# Shaping a nanobody against SUSD2

The starting design is a nanobody that sits against its target, human Sushi domain-containing protein 2 (SUSD2), without a well-defined interface. All structures and binding effects described here are inferred by computation, not observed in experiments.

Target sequence: RLASAFGDPHFVTFDGTNFTFNGRGEYVLLEAALTDLRVQARAQPGTMSNGTETRGTGLTAVAVQEGNSDVVEVRLANRTGGLEVLLNQEVLSFTEQSWMDLKGMFLSVAAGDRVSIMLASGAGLEVSVQGPFLSVSVLLPEKFLTHTHGLLGTLNNDPTDDFTLHSGRVLPPGTSPQELFLFGANWTVHNASSL

Starting nanobody: EVQLVESGGGLVQPGGSLRLSCAASGFTFSSYGMSWVRQAPGKGLEWIGRIYHSGSTSYNPSLKSLVTISRDNSKNTLYLQMNSLRAEDTATYYCARGVRITYSGSKYEMDVWGQGTTVTVSS

Modelled complex:
């Protein structure tokens, strides 16, 4: 099952719910206790090709860890728009090869600044550049059914509970922009939990 | 533009000490390893050492007792402290940005270099 985040930022949950959350900071896209999978993203204003900041925010970095795997971050490179890949907080170069077999995951870089990550569970991420921001897709195998939380929603074939807060409270469909912002802010990453 | 600028070179007497600085800009300094390399007049490049993003260091064994590499990520600055200098330490000293190219971390590529700063050790 696929979920995505792109643009300013616009989210499509695993069950197909669409929403926009124009936050600034670090957020939980996905947590799945089944495999101890964690995906976090940073949202901030972008830098246009002329050096000015965008008016809204979008994703500029995404980080992933599953269980005791290595930690991988993919972020926008400063100034030139490409992507940087970090392995355990250090920049990793793909000048000699376009792939790397890491602890608990397989990483590949394709032409056009696209990074693919396959996790031991079979979960996958794809990260690419979209304008001043990242486009992120997350693909989950069926075993994750009923096991996901975060901004990409619950995977249970019922989009009506995709806006589930940490408390377990569900915001209804058609929730106001102010309440959607509270949902997004509810999934803020605190410094101690940051990947 | 990624840029590295060395400073602090000059004339020093044998037995003296000197601290070189390398100011970094245009990239996220804290995510990169950094290296010092020197070139004596008419000689090839000699690797001095590396400081990793974590602050850990690795040195050329022949120079290990004479040098200390440090970094201040809040100031985007790399340092080289040199002690007990001798005439053979006369060289141009360069800083370079490193990127990790293997999973094991055994191999780094120095992809951006500074212009160098000249140290002359003379009585």
């Amino acid at each position: 099952r696929l979920a995505s985040a792109f643009g300013d930022p616009h989210f499509v949950t695993f069950d197909g719910t669409n929403f926009t959350f124009n936050g600034r900071g670090e957020y939980v896209l996905l947590e799945a206790a089944l495999t101890d999978l964690r995906v976090q993203a940073r949202a901030q204003p972008g830098t246009m090709s002329n050096g000015t900041e965008t008016r809204g925010t979008g994703l500029t970095a995404v980080a992933v860890q599953e269980g005791n795997s290595d930690v991988v971050e993919v972020r926008l490179a400063n100034r030139t728009g490409g992507l940087e890949v970090l392995l355990n907080q250090e920049v990793l170069s793909f000048t000699e090869q376009s792939w790397m077999d890491l602890k608990g995951m397989f990483l590949s870089v394709a032409a056009g600044d696209r990074v693919s990550i396959m996790l031991a569970s079979g979960a996958g991420l794809e990260v690419s550049v979209q304008g001043p921001f990242l486009s992120v897709s997350v693909l989950l195998p069926e075993k994750f059914l009923t096991h996901t939380h975060g901004l990409l929603g619950t995977l249970n074939n019922d989009p009506t509970d995709d806006f589930t807060l940490h408390s377990g409270r569900v915001l209804p469909p058609g929730t106001s922009p102010q309440e959607l912002f509270l949902f997004g802010a509810n999934w803020t990453v605190h410094n101690a939990s940051s990947l | 533009e990624v840029q590295l600028v060395e400073s602090g070179g000059g004339l020093v007497q044998p037995g003296g000490s000197l601290r070189l600085s390398c100011a970094a800009s245009g990239f996220t300094f804290s995510s990169y390893g950094m290296s010092w390399v020197r070139q004596a007049p008419g000689k090839g490049l000699e690797w001095i050492g590396r400081i990793y993003h974590s602050g850990s260091t690795s040195y050329n064994p022949s120079l290990k007792s004479l040098v200390t590499i440090s970094r201040d990520n809040s100031k985007n600055t790399l340092y080289l402290q040199m002690n007990s200098l001798r005439a053979e330490d006369t060289a141009t000293y360069y800083c370079a940005r490193g990127v990790r190219i293997t999973y094991s971390g055994s191999k780094y590529e120095m992809d951006v270099w500074g212009q160098g700063t000249t140290v002359t050790v003379s009585s």

Residues are numbered sequentially along each chain, not by an antibody scheme. Mutations always belong to the binder, whose recognition loops are CDR1, CDR2 and CDR3.

## CDR2 and its neighbouring loops

Candidate 1 combines H53A in CDR2 with I101W in CDR3. H53 only grazes target E90, and I101 has no lasting partner. The pair ranks worse than the start. The binder shifts, and A53 forms a backbone-to-backbone hydrogen bond with target D101. Binder W101 also hydrogen-bonds to that aspartate and rests against target G104 and A120. These plausible contacts do not explain the decline.

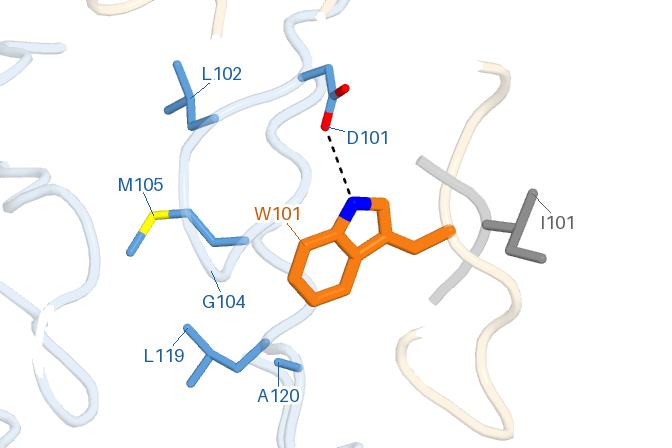
I101W near target D101, G104 and A120, with the old binder overlaid on the new pose, the old side chain gray, the new one orange and target residues blue. Throughout, dashed lines are the polar contacts of just the one model drawn; the discussion ignores those that don't recur across predictions.

Candidate 2 makes H53A, S54G, S58D and I101W in the starting design. Of the original residues, only H53 reaches the target, brushing E90. The ranking is about unchanged, so the start is retained. In a shifted pose, A53 again bonds to the backbone of target D101, G54 lies lightly against target L87, N88 and L102, and D58 forms a salt bridge with target K103. W101 finds no regular partner. Added contacts evidently need not improve predicted binding.

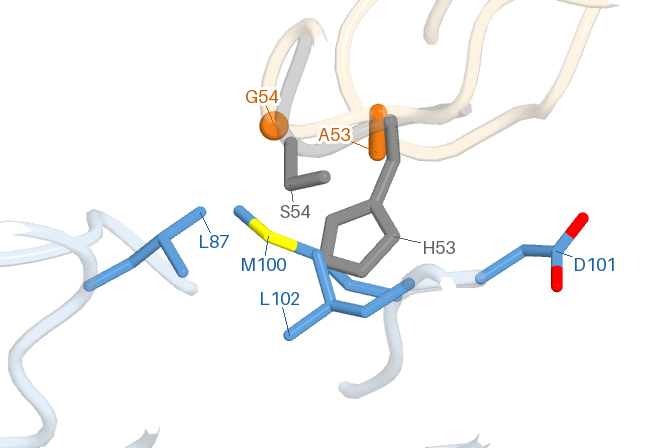
H53A and S54G beside target L87, M100, D101 and L102, with the old binder overlaid on the new pose.

Candidate 3 pairs F27S in CDR1 with K107N in CDR3, replacing residues that have no stable hold on the target. It ranks far worse than the start and cannot be placed reliably. An aromatic residue at position 27 often supports the fold of CDR1, so loop shape may suffer, but the two mutations are not separated.

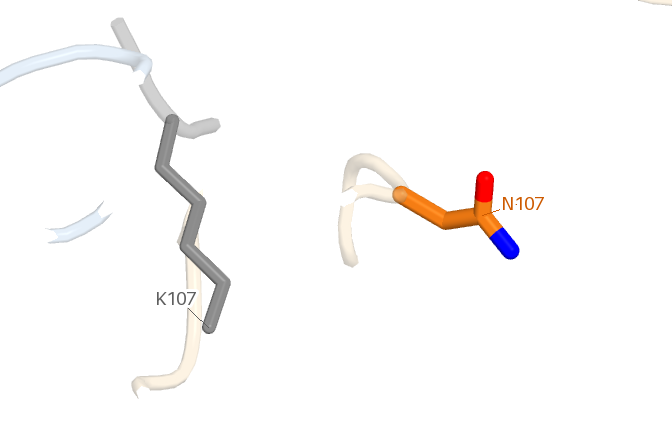
K107N, with the old binder overlaid on the new pose and no target residue near enough to draw.

Candidate 4 carries R50V in CDR2 together with I101W. Neither original residue engages the target consistently. The result ranks far worse than the start, and its pose is uncertain, leaving no contacts from which to read a cause.

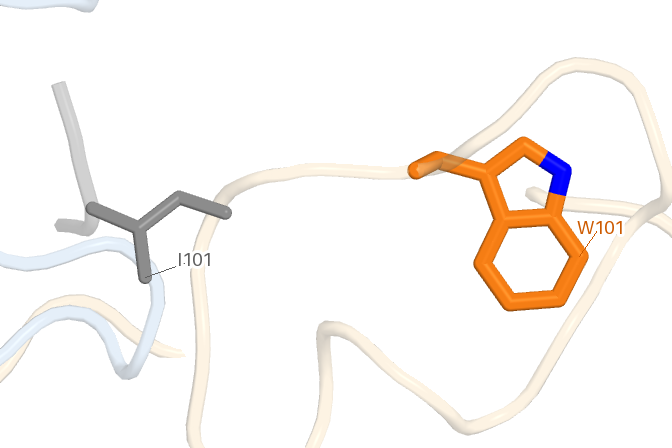
I101W, with the old binder overlaid on the new pose and no target residue within drawing range.

Candidate 5 joins G33A in CDR1 to H53A, S54G and I101W. Again, the only prior contact is the light touch of H53 on target E90. This combination ranks better and becomes the best design so far. The binder repositions, with A53 bonded to the backbone of target D101, A33 grazing that residue, and G54 brushing target L87 and L102. Binder S31 settles against target Q97 and M100, and binder R100 against target D101.

Small residues at 53 and 54 plausibly let CDR2 approach the target strand closely enough for backbone pairing. Candidate 2 has them too, however, so the gain belongs to the combination.

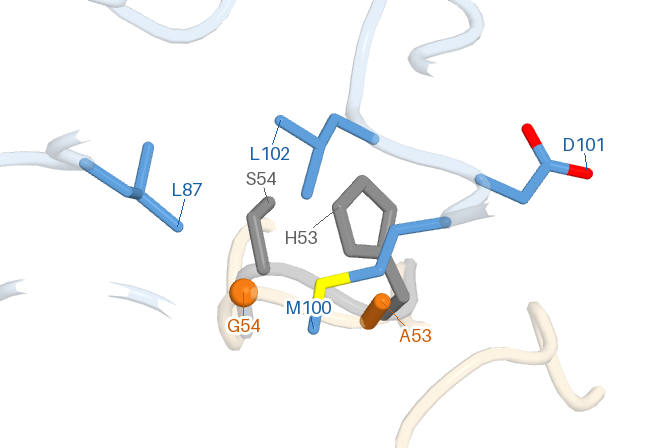
H53A and S54G with target L87, M100, D101 and L102, the old binder superimposed on the new pose.

## Along CDR3

Candidate 6 adds G98H, V99P, G105Y and Y108D to candidate 5. G98 and V99 have no regular partners, G105 grazes target A120, and Y108 both lies against target D101 and hydrogen-bonds to it. This design ranks far worse, with no dependable pose. Introducing proline while replacing two glycines restricts the backbone and may distort CDR3, though no single mutation can be blamed.

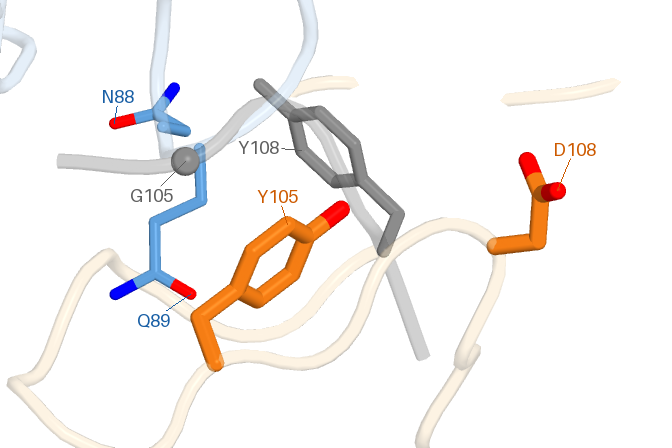
G105Y and Y108D with target N88 and Q89, the old binder superimposed on the new pose.

Candidate 7 introduces G98H, T102G and Y103M. Of the residues replaced, only Y103 holds a contact, lying against target F106 and M118. It ranks worse than candidate 5. H98 and M103 have no lasting partners, and G102 merely skims target M118. Elsewhere, a backbone hydrogen bond between binder T57 and target K103 disappears. Losing an aromatic ring from a hydrophobic patch is a reasonable, but unisolated, explanation.

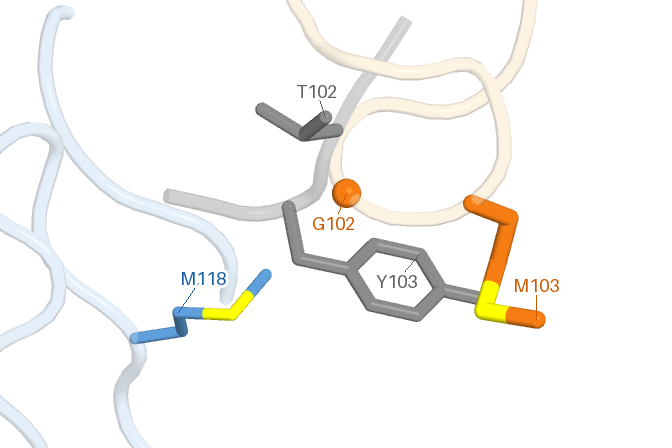
Y103M and T102G near target M118, with the old binder overlaid on the new pose.

## Around target D101 and K103

Candidate 8 combines S58D, Y108D and V112I. S58 brushes target K103, Y108 contacts and hydrogen-bonds to target D101, and V112 has no partner on the target. The set ranks worse, so candidate 5 stays. D58 makes a salt bridge with target K103, while D108 and I112 are unengaged. Binder W101 gains contacts with target D101, M105 and F106, but binder R100 loses its salt bridge to target D101. Giving up both that bridge and the tyrosine contact may outweigh the gains in this pose.

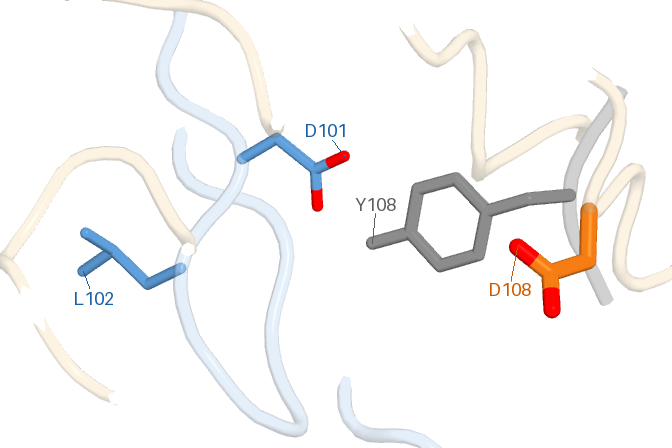
Y108D with target D101 and L102.

Candidate 9 combines A33S, G98H and Y108D. Beforehand, A33 grazes target D101, Y108 rests on and hydrogen-bonds to it, and G98 is unengaged. It ranks slightly better than candidate 5, and all three mutations are carried forward.

The pose shifts. S33 now sits against target D101 and hydrogen-bonds to it, while binder R50 supplies a salt bridge to the same residue. Binder A53 meets target M100 and binder S30 bonds to target Q97, although some contacts of binder S31 and T57 are lost. H98 and D108 make no lasting contact. A hydroxyl and a positive charge both suit aspartate, so S33 and R50 may compensate for the missing tyrosine, but A33S is not tested alone.

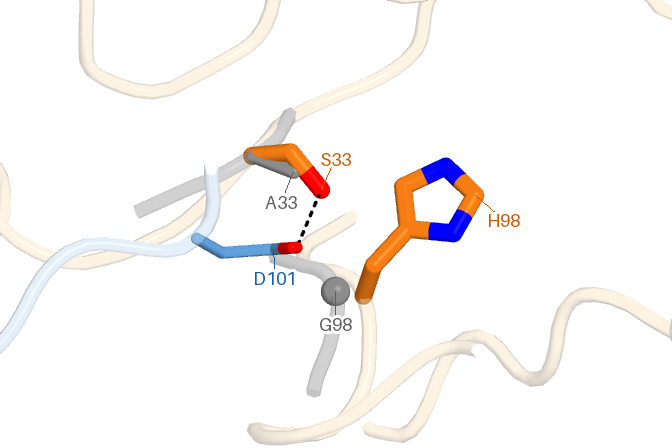
A33S and G98H with target D101.

Candidate 10 makes R50I and G105Y in candidate 9. R50 forms the salt bridge to target D101, whereas G105 has no partner in this pose. The design ranks worse. Neither new side chain engages the target, and binder R100 loses contact with target F106. Isoleucine cannot pair with a charge, which may contribute. Yet candidate 4 also removes R50 and declines before that bridge exists, so the arginine may have a structural role too. Both candidates carry a second mutation that could be responsible.

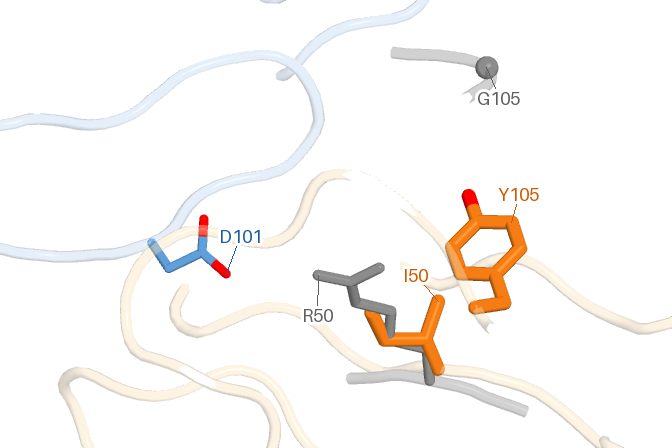
R50I and G105Y with target D101.

## The base of CDR3

Candidate 11 changes only V112I, at a position with no regular target contact. It ranks about level with candidate 9 and is not kept. I112 is likewise unengaged, and binder T28 loses its contact with target Q97. A conservative substitution outside the contact surface seems to matter little.

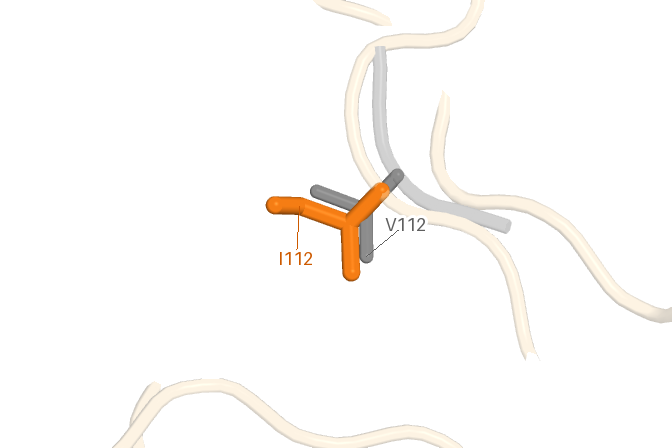
V112I, with no target residue close enough to draw.

## The CDR2 face and the middle of CDR3

Candidate 12 pairs A53V with T57E. A53 nestles against target M100 and shares a backbone hydrogen bond with target D101, while T57 skims target K103. The pair ranks far worse than candidate 9, and no reliable placement emerges. Branched valine may crowd the close approach of the two backbones, although glutamate at 57 could also be the cause.

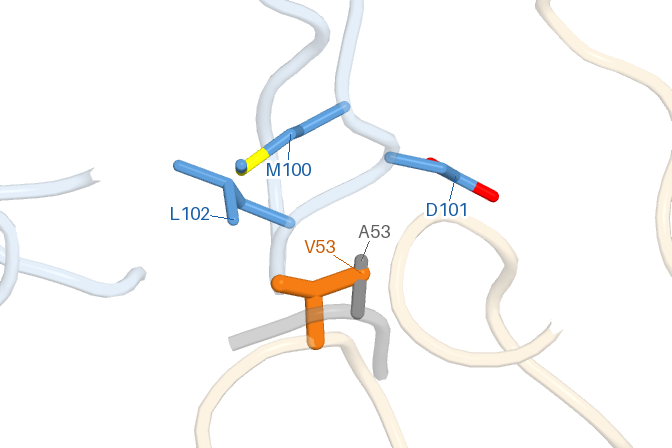
A53V beside target M100, D101 and L102.

Candidate 13 makes S58D alone, where serine lightly touches target K103. Its ranking is essentially unchanged, leaving candidate 9 as the best design so far. D58 forms the salt bridge with target K103, and binder T28 and S30 gain contacts with target E96. An exposed charge pair may repay little more than the cost of displacing its surrounding water.

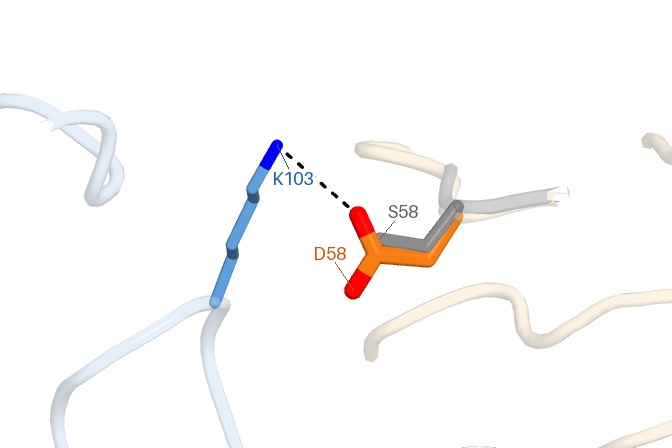
S58D beside target K103.

Candidate 14 makes S58D together with T102G. S58 grazes target K103, and T102 has no lasting partner. This design ranks slightly better than candidate 9 and replaces it. D58 again pairs with target K103, while G102 is unengaged. Comparison with candidate 13 points to T102G, alone or in concert with D58. Contacts do not explain the gain. Glycine may ease the shape of CDR3, but its presence in candidate 7 shows that it does not guarantee improvement.

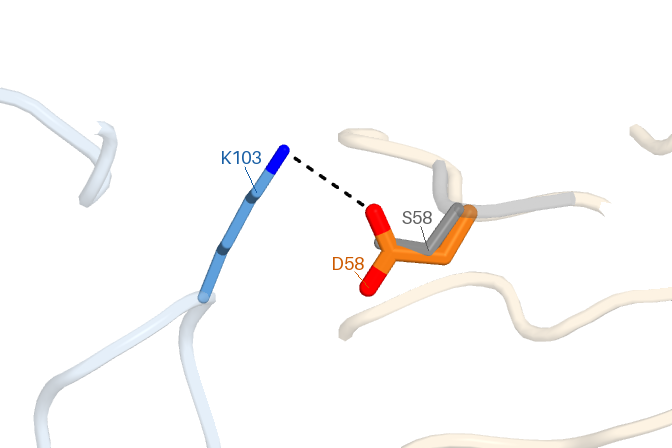
S58D with target K103.

## The assembled interface

Candidate 14 is the best design overall. It ranks far better than the start and has a confidently predicted interface. Relative to the start, it carries G33S, H53A, S54G, S58D, G98H, I101W, T102G and Y108D.

Final nanobody: EVQLVESGGGLVQPGGSLRLSCAASGFTFSSYSMSWVRQAPGKGLEWIGRIYAGGSTDYNPSLKSLVTISRDNSKNTLYLQMNSLRAEDTATYYCARHVRWGYSGSKDEMDVWGQGTTVTVSS

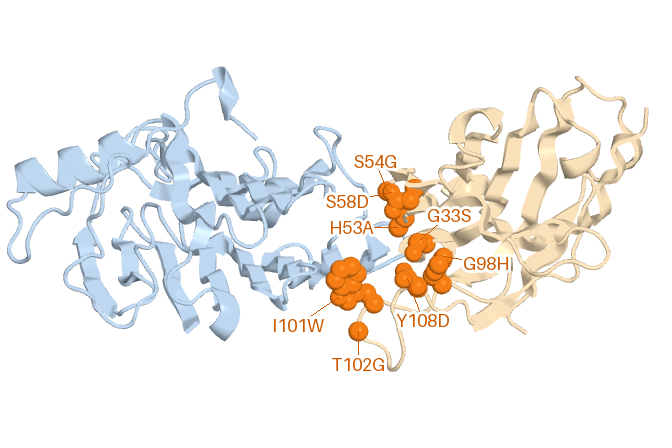
The whole final complex, with the target pale blue, the binder pale orange and side chains that differ from the start shown as orange spheres.

## What this target wants from a binder

The predictions favor a binder organized around the target strand from W99 to L102, especially D101. Binder S31 and A53 pair with the backbone of that aspartate, while a small hydroxyl side chain at 33 and a positive arginine at 50 provide a hydrogen bond and a salt bridge. Small residues at binder positions 53 and 54 appear to suit this close approach.

The nearby hydrophobic surface takes large side chains. Binder W101 lies against target G104, M105, F106, L119 and A120. Binder Y32 and R100 cover target W99, with R100 also reaching target F106, and binder Y52 rests on target L102 and K103. Small polar residues complete the rim: binder T28 meets target Q97, binder S30 bonds to target E96 and Q97, and binder S56 bonds to target D70. Binder D58 complements target K103, though it gives no clear predicted gain alone.

The predictions disfavor combinations that replace binder R50 with a hydrophobic residue, enlarge A53 while making 57 acidic, remove F27 and K107 together, or load CDR3 with proline and bulky replacements for glycine. Each warning comes from mutations made together, so it applies most firmly to the combination.